# Binder edits at a helical face of phosphoribosyl-ATP pyrophosphatase

A lysine stands out on the helical face of phosphoribosyl-ATP pyrophosphatase from Methylobacterium radiotolerans, the target of a 73-residue minibinder. Beside it lie small residues, glutamates and a run of hydrophobic side chains. All structures and binding outcomes here come from computation, and none from experiment.

Target sequence: MTAYTLADLAALVASRAGTDPATSYTAKLLSEGPAKAAKKLGEEAVEAAIAAVQGDKTGLRNEAADVLYHLVVLLWAGGVELDAVMAELERRTAQSGIAEKAARRPA

Starting binder: GDEEFARAAVSRLRELAREAMRRKTKATLLRYLLGARDARREGDRQGISTQTVLRLQAVAFRLLGDILRAMAQ

The binder's second helix lies along target residues Glu43 to Gln54, and its third covers Ala35 to Val46, with both reaching the lysine, Lys39. Each step edits the incumbent, the best design so far, and is compared with it.

## 1. Arg41Leu

Once Arg41Leu is introduced, the design is predicted to bind neither more tightly nor more weakly. Arg41, on the second helix, forms a salt bridge with target Glu47, whereas leucine makes no steady contact. The bridge appears dispensable, perhaps because binder Arg37 also pairs with that glutamate. The incumbent stands.

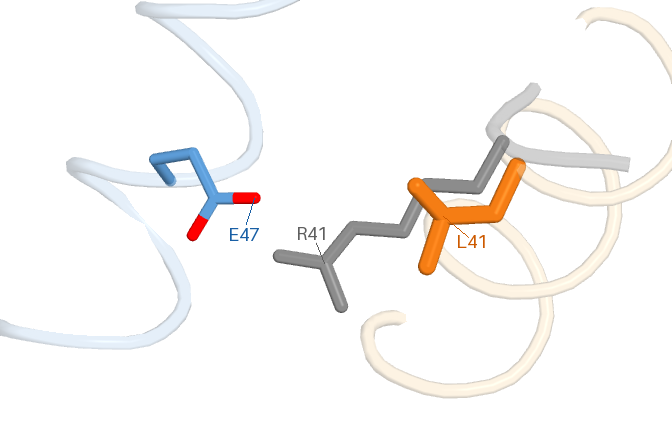
Arg41Leu beside target Glu47, with the old side chain gray, the new one orange and target residues blue. Dashes in these pictures mark polar contacts in a single prediction; the text counts only contacts that most of the models share.

## 2. Leu54Glu

The binder is changed by Leu54Glu, and what follows for predicted binding is severe impairment. Leu54, on the third helix, rests against target Ala35, Ala38 and Lys39. The variant has no reliable pose, so its contacts are unknown. Burying a carboxylate against alanine methyl groups is probably costly, even with a lysine nearby. Leucine stays.

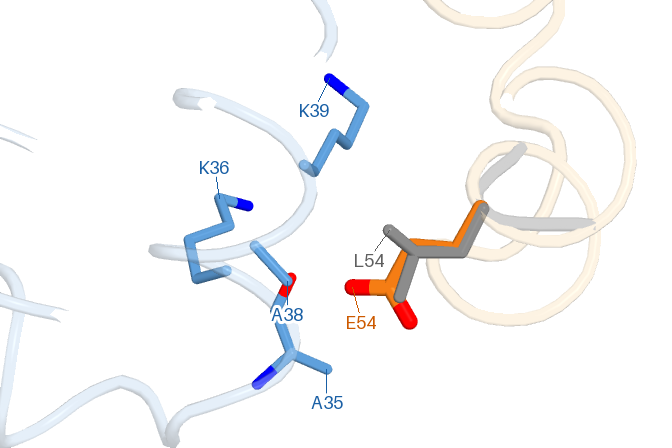
Leu54Glu, overlaid on the earlier design's pose, with target Ala35, Lys36, Ala38 and Lys39.

## 3. Ala72Asn

The next edit is Ala72Asn, and predicted affinity for the target improves. Neither residue makes steady contact with the target from this position near the binder's C-terminus, so the contacts do not explain the gain. The variant becomes the incumbent.

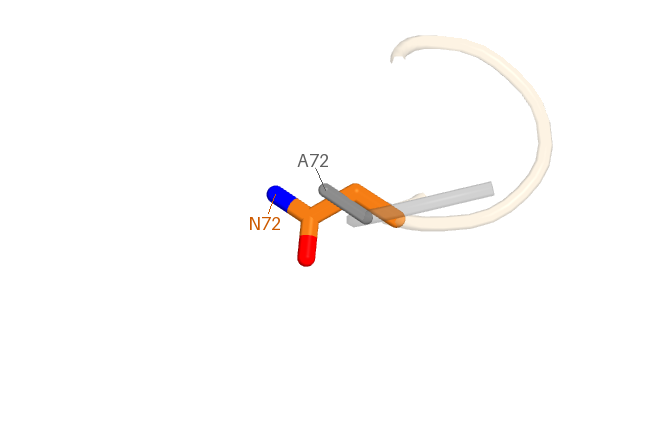
Ala72Asn, with no target residue close enough to be drawn.

## 4. Arg37Trp

With Arg37Trp in place, predicted binding falls sharply. Arg37, on the second helix, lies against target Glu47 and Ile50 and forms a salt bridge with the glutamate. The tryptophan variant cannot be placed on the target with confidence. A rigid indole may not fit where a slender, flexible chain does, and it also lacks the charge. Arginine is retained.

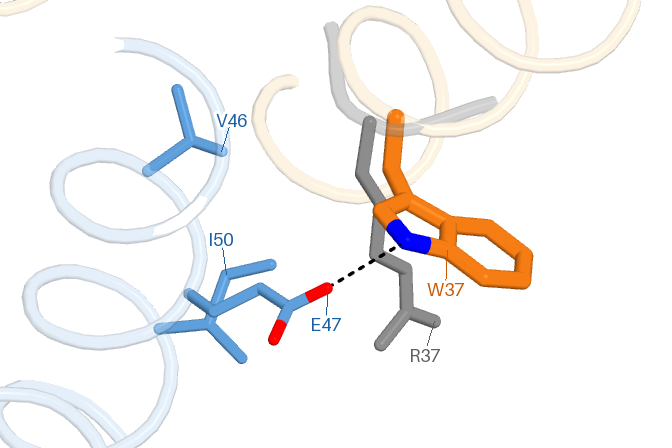
Arg37Trp with target Val46, Glu47 and Ile50.

## 5. Leu33Phe

Once Leu33Phe is introduced, the design is expected to bind far more weakly. Leu33, on the second helix, nestles among target Ala49, Ile50 and Val53, while the variant yields no dependable pose. Both side chains are hydrophobic, which suggests that the ring is too large or too flat for this spot. The edit is dropped.

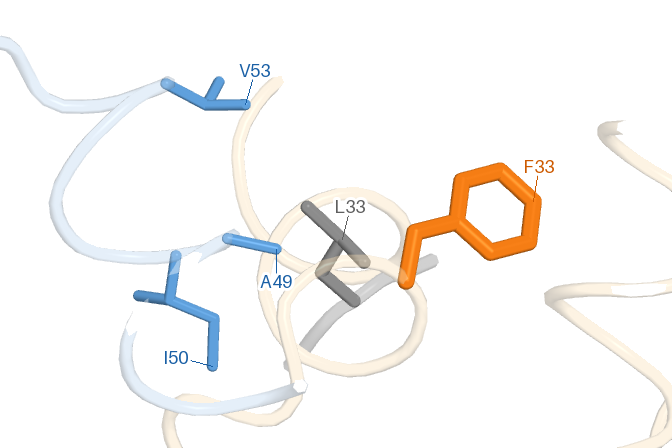
Leu33Phe, overlaid on the earlier design's pose, with target Ala49, Ile50 and Val53.

## 6. Leu29Ala

Leu29Ala alters the binder one turn earlier, and the computed result is impaired binding. Leucine touches target Val53, but alanine has no steady contact, and binder Arg37 also stops packing against target Glu47. A methyl group seems too short to cover this part of the hydrophobic patch. Leu29 remains.

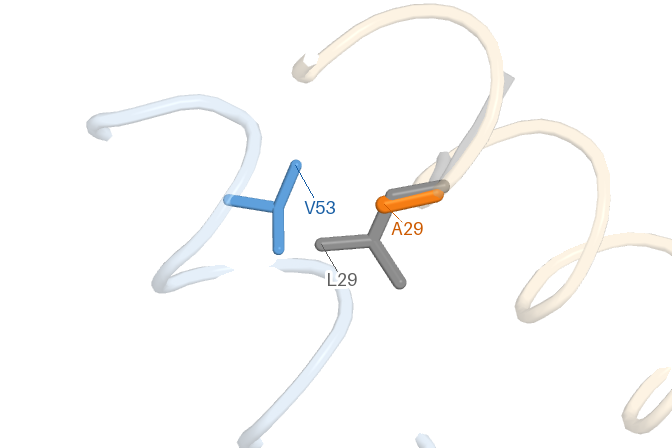
Leu29Ala beside target Val53.

## 7. Lys26Phe

For Lys26Phe, modelled affinity worsens. Lys26, early in the second helix, leans on target Val53, which phenylalanine only grazes. The flexible methylene chain of lysine probably follows the edge of the patch better than a ring can. The incumbent is unchanged.

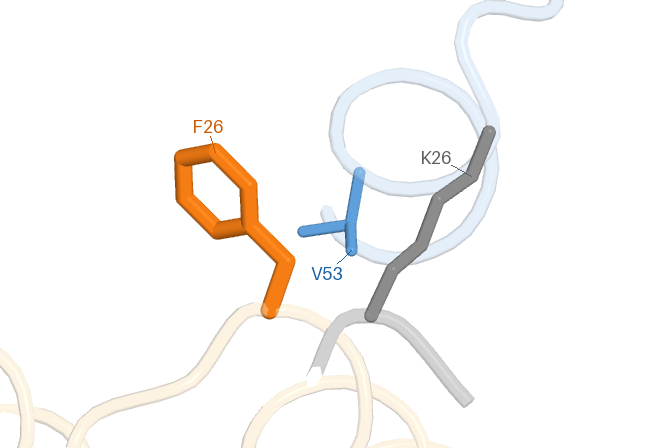
Lys26Phe beside target Val53.

## 8. Arg40Phe

With Arg40Phe in place, predicted binding rises. Arg40, on the second helix, lies against target Glu43 without forming a salt bridge. Phenylalanine keeps that contact and extends to target Val46, plausibly covering more nonpolar surface. Binder Arg37 loses its salt bridge to target Glu47 at the same time, which suggests that the lost charge alone does not account for step 4. Phe40 joins Asn72 in the incumbent.

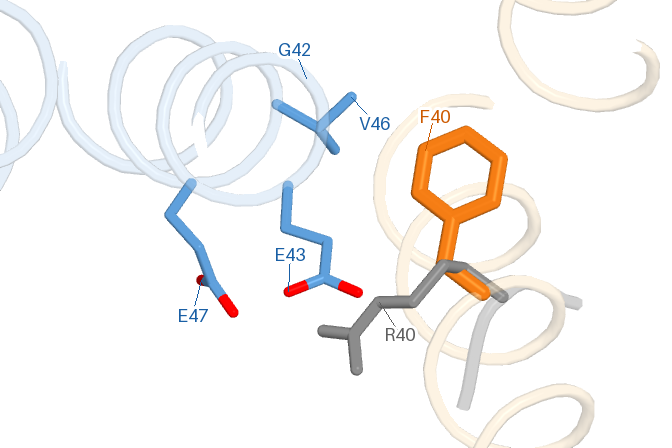
Arg40Phe with target Gly42, Glu43, Val46 and Glu47.

## 9. Phe61Arg

Once Phe61Arg is introduced, the model describes a weaker binder. Phe61, on the third helix, covers target Gly42, Ala45 and Val46, whereas arginine finds no steady partner. The glycine and alanine likely leave a shallow nonpolar hollow that suits a ring and offers little to a charged group. Phenylalanine is kept.

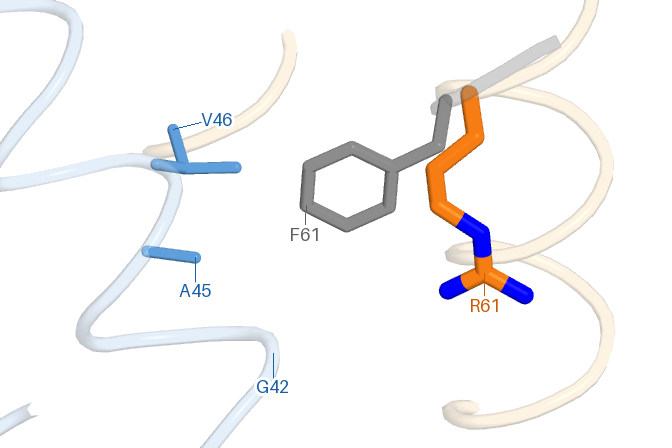
Phe61Arg with target Gly42, Ala45 and Val46.

## 10. Arg41Lys

The binder is changed by Arg41Lys, with no net effect on predicted binding. The salt bridge to target Glu47 gives way to a marginal contact. Since leucine is also tolerated here, neither the bridge nor the positive charge seems to contribute much. Arg41 stays.

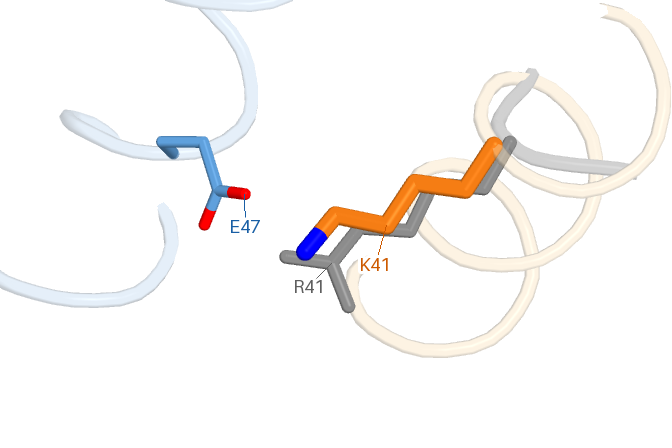
Arg41Lys beside target Glu47.

## 11. Leu30Phe

Under Leu30Phe, computed affinity worsens. Leu30, on the second helix, contacts target Val53 and Gln54. The ring keeps Gln54 but trades Val53 for Ile50, apparently a poorer fit than leucine achieves against the valine. The edit is not carried forward.

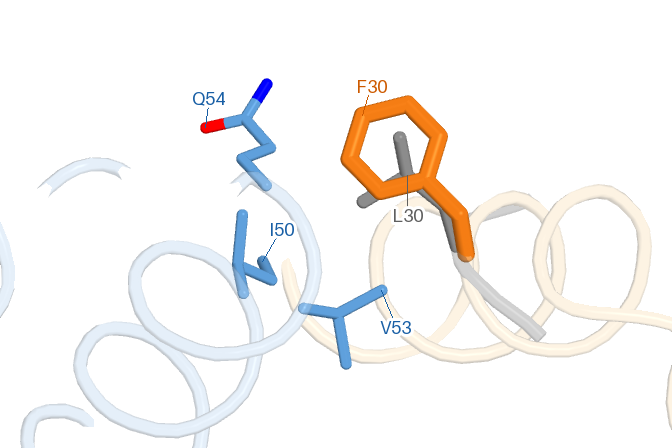
Leu30Phe with target Ile50, Val53 and Gln54.

## 12. Gln57Asn

With Gln57Asn in place, expected binding falls. Gln57, on the third helix, sits against target Gly42 and hydrogen-bonds to the backbone of target Lys39. Asparagine preserves the glycine contact but loses the hydrogen bond. It carries the same amide on a chain one methylene shorter, so reach is the likely cause. Glutamine is retained.

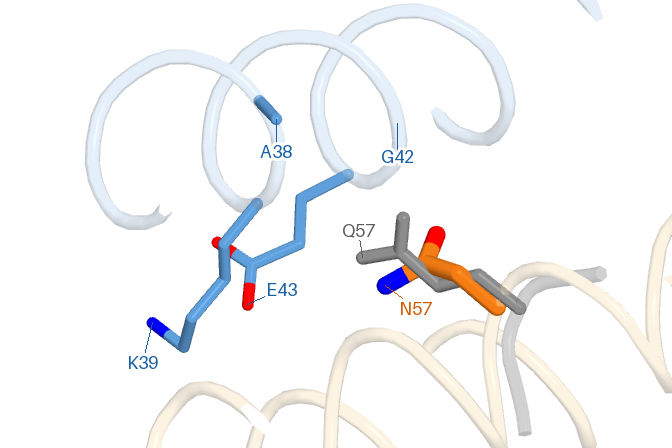
Gln57Asn with target Ala38, Lys39, Gly42 and Glu43.

## 13. Leu54Phe

Once Leu54Phe is introduced, the design is predicted to be a much weaker binder. Of leucine's target partners, Ala35, Ala38 and Lys39, the ring keeps only Ala38. Binder Gln57 gains packing against Lys39, but this does not compensate. Together with step 2, the result suggests that position 54 needs both nonpolar character and a shape like leucine's. Leu54 remains.

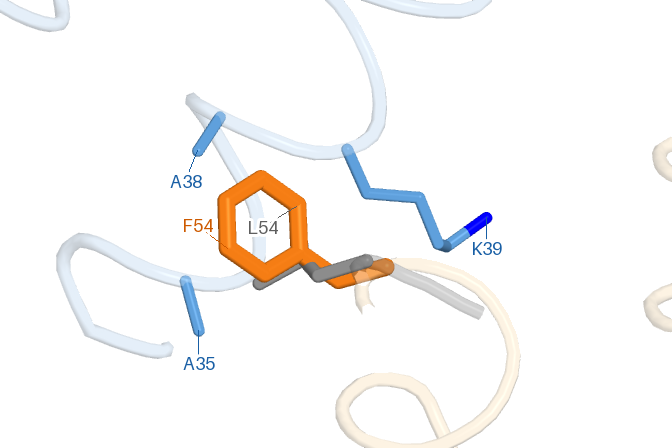
Leu54Phe with target Ala35, Ala38 and Lys39.

## 14. Gln51Glu

The binder receives Gln51Glu, and the modelled effect on binding is essentially nil. Gln51, on the third helix, merely brushes target Ala35, and glutamate makes no steady contact. The position appears too peripheral for the added charge to matter. The incumbent stands.

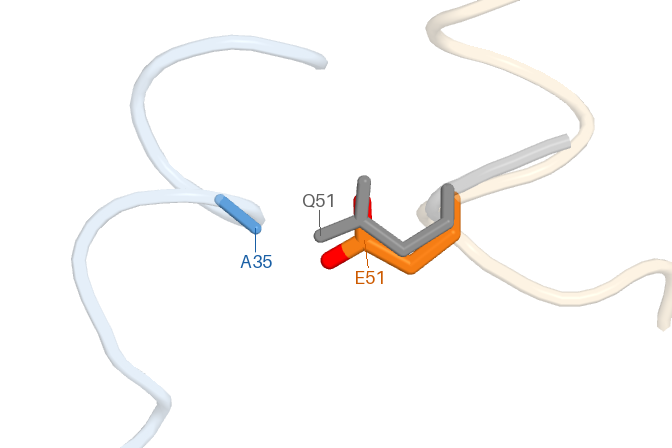
Gln51Glu beside target Ala35.

## 15. Thr50Asp

For Thr50Asp, predicted affinity improves. Thr50, early in the third helix, lies against target Ala35, Lys36 and Lys39. Aspartate preserves this packing and adds salt bridges to both lysines. The gain probably comes from placing a negative charge directly beside their amino groups. Asp50 enters the incumbent.

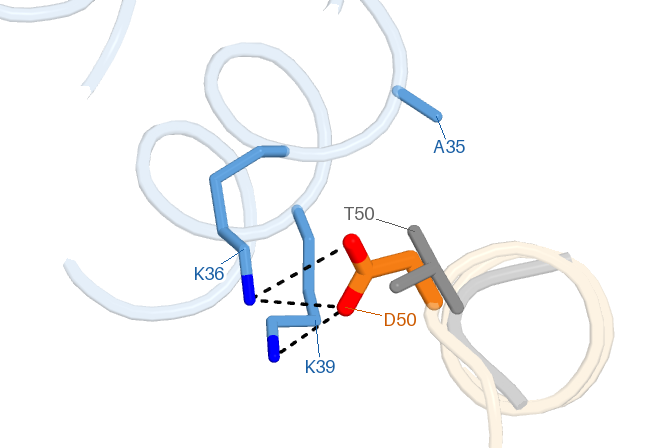
Thr50Asp with target Ala35, Lys36 and Lys39.

## 16. Asp50Tyr

With Asp50Tyr in place, computed binding falls. Tyrosine still contacts target Ala35, Lys36 and Lys39 and forms hydrogen bonds to target Glu32 and Lys36, but the salt bridges disappear. As aspartate outperforms both neutral residues tried here, charge pairing seems worth more than added bulk or hydrogen bonds. Asp50 is kept.

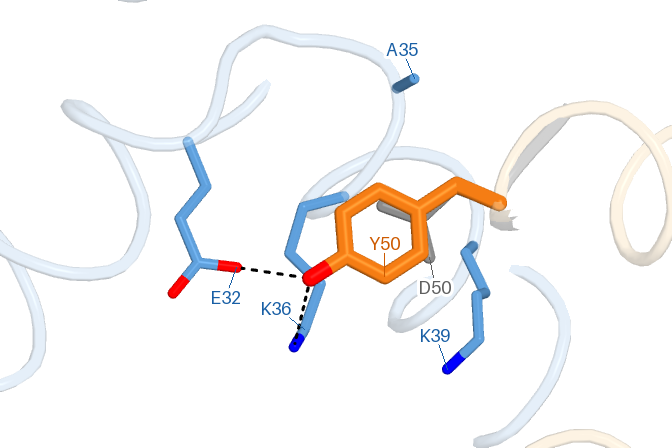
Asp50Tyr with target Glu32, Ala35, Lys36 and Lys39.

## The final design

The best design overall is Arg40Phe/Thr50Asp/Ala72Asn. It is predicted to bind far better than the starting binder, and its interface is modelled with confidence.

Final binder: GDEEFARAAVSRLRELAREAMRRKTKATLLRYLLGARDAFREGDRQGISDQTVLRLQAVAFRLLGDILRAMNQ

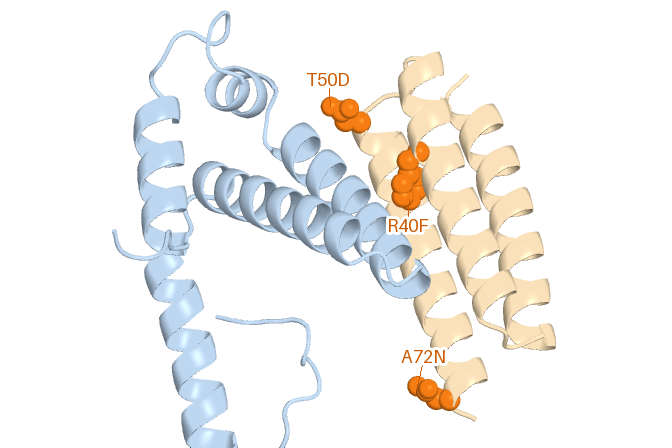
The final complex, with the target pale blue, the binder pale orange and the side chains that differ from the start shown as orange spheres.

## What the predictions favor

At the target's Ala49, Ile50 and Val53 patch, the predictions favor leucines at binder positions 29, 30 and 33, flanked by the long, flexible chains of Lys26 and Arg37. Over target Gly42 to Val46, they favor phenylalanines at binder positions 40 and 61. Around target Lys39, they favor binder Leu54 against the neighboring alanines, Gln57 reaching the backbone, and Asp50 pairing with both Lys36 and Lys39. Binder positions 41 and 51 tolerate the substitutions tried, and the advantage of Asn72 has no evident source at the interface.

The predictions disfavor shortening binder residues 29 or 57, placing the tested charges at the nonpolar positions 54 and 61, and giving up the negative charge at 50. Aromatic rings suit the surface around target Val46, but those tried at binder positions 26, 30, 33, 37, 50 and 54 all lower predicted binding, most severely at 33, 37 and 54.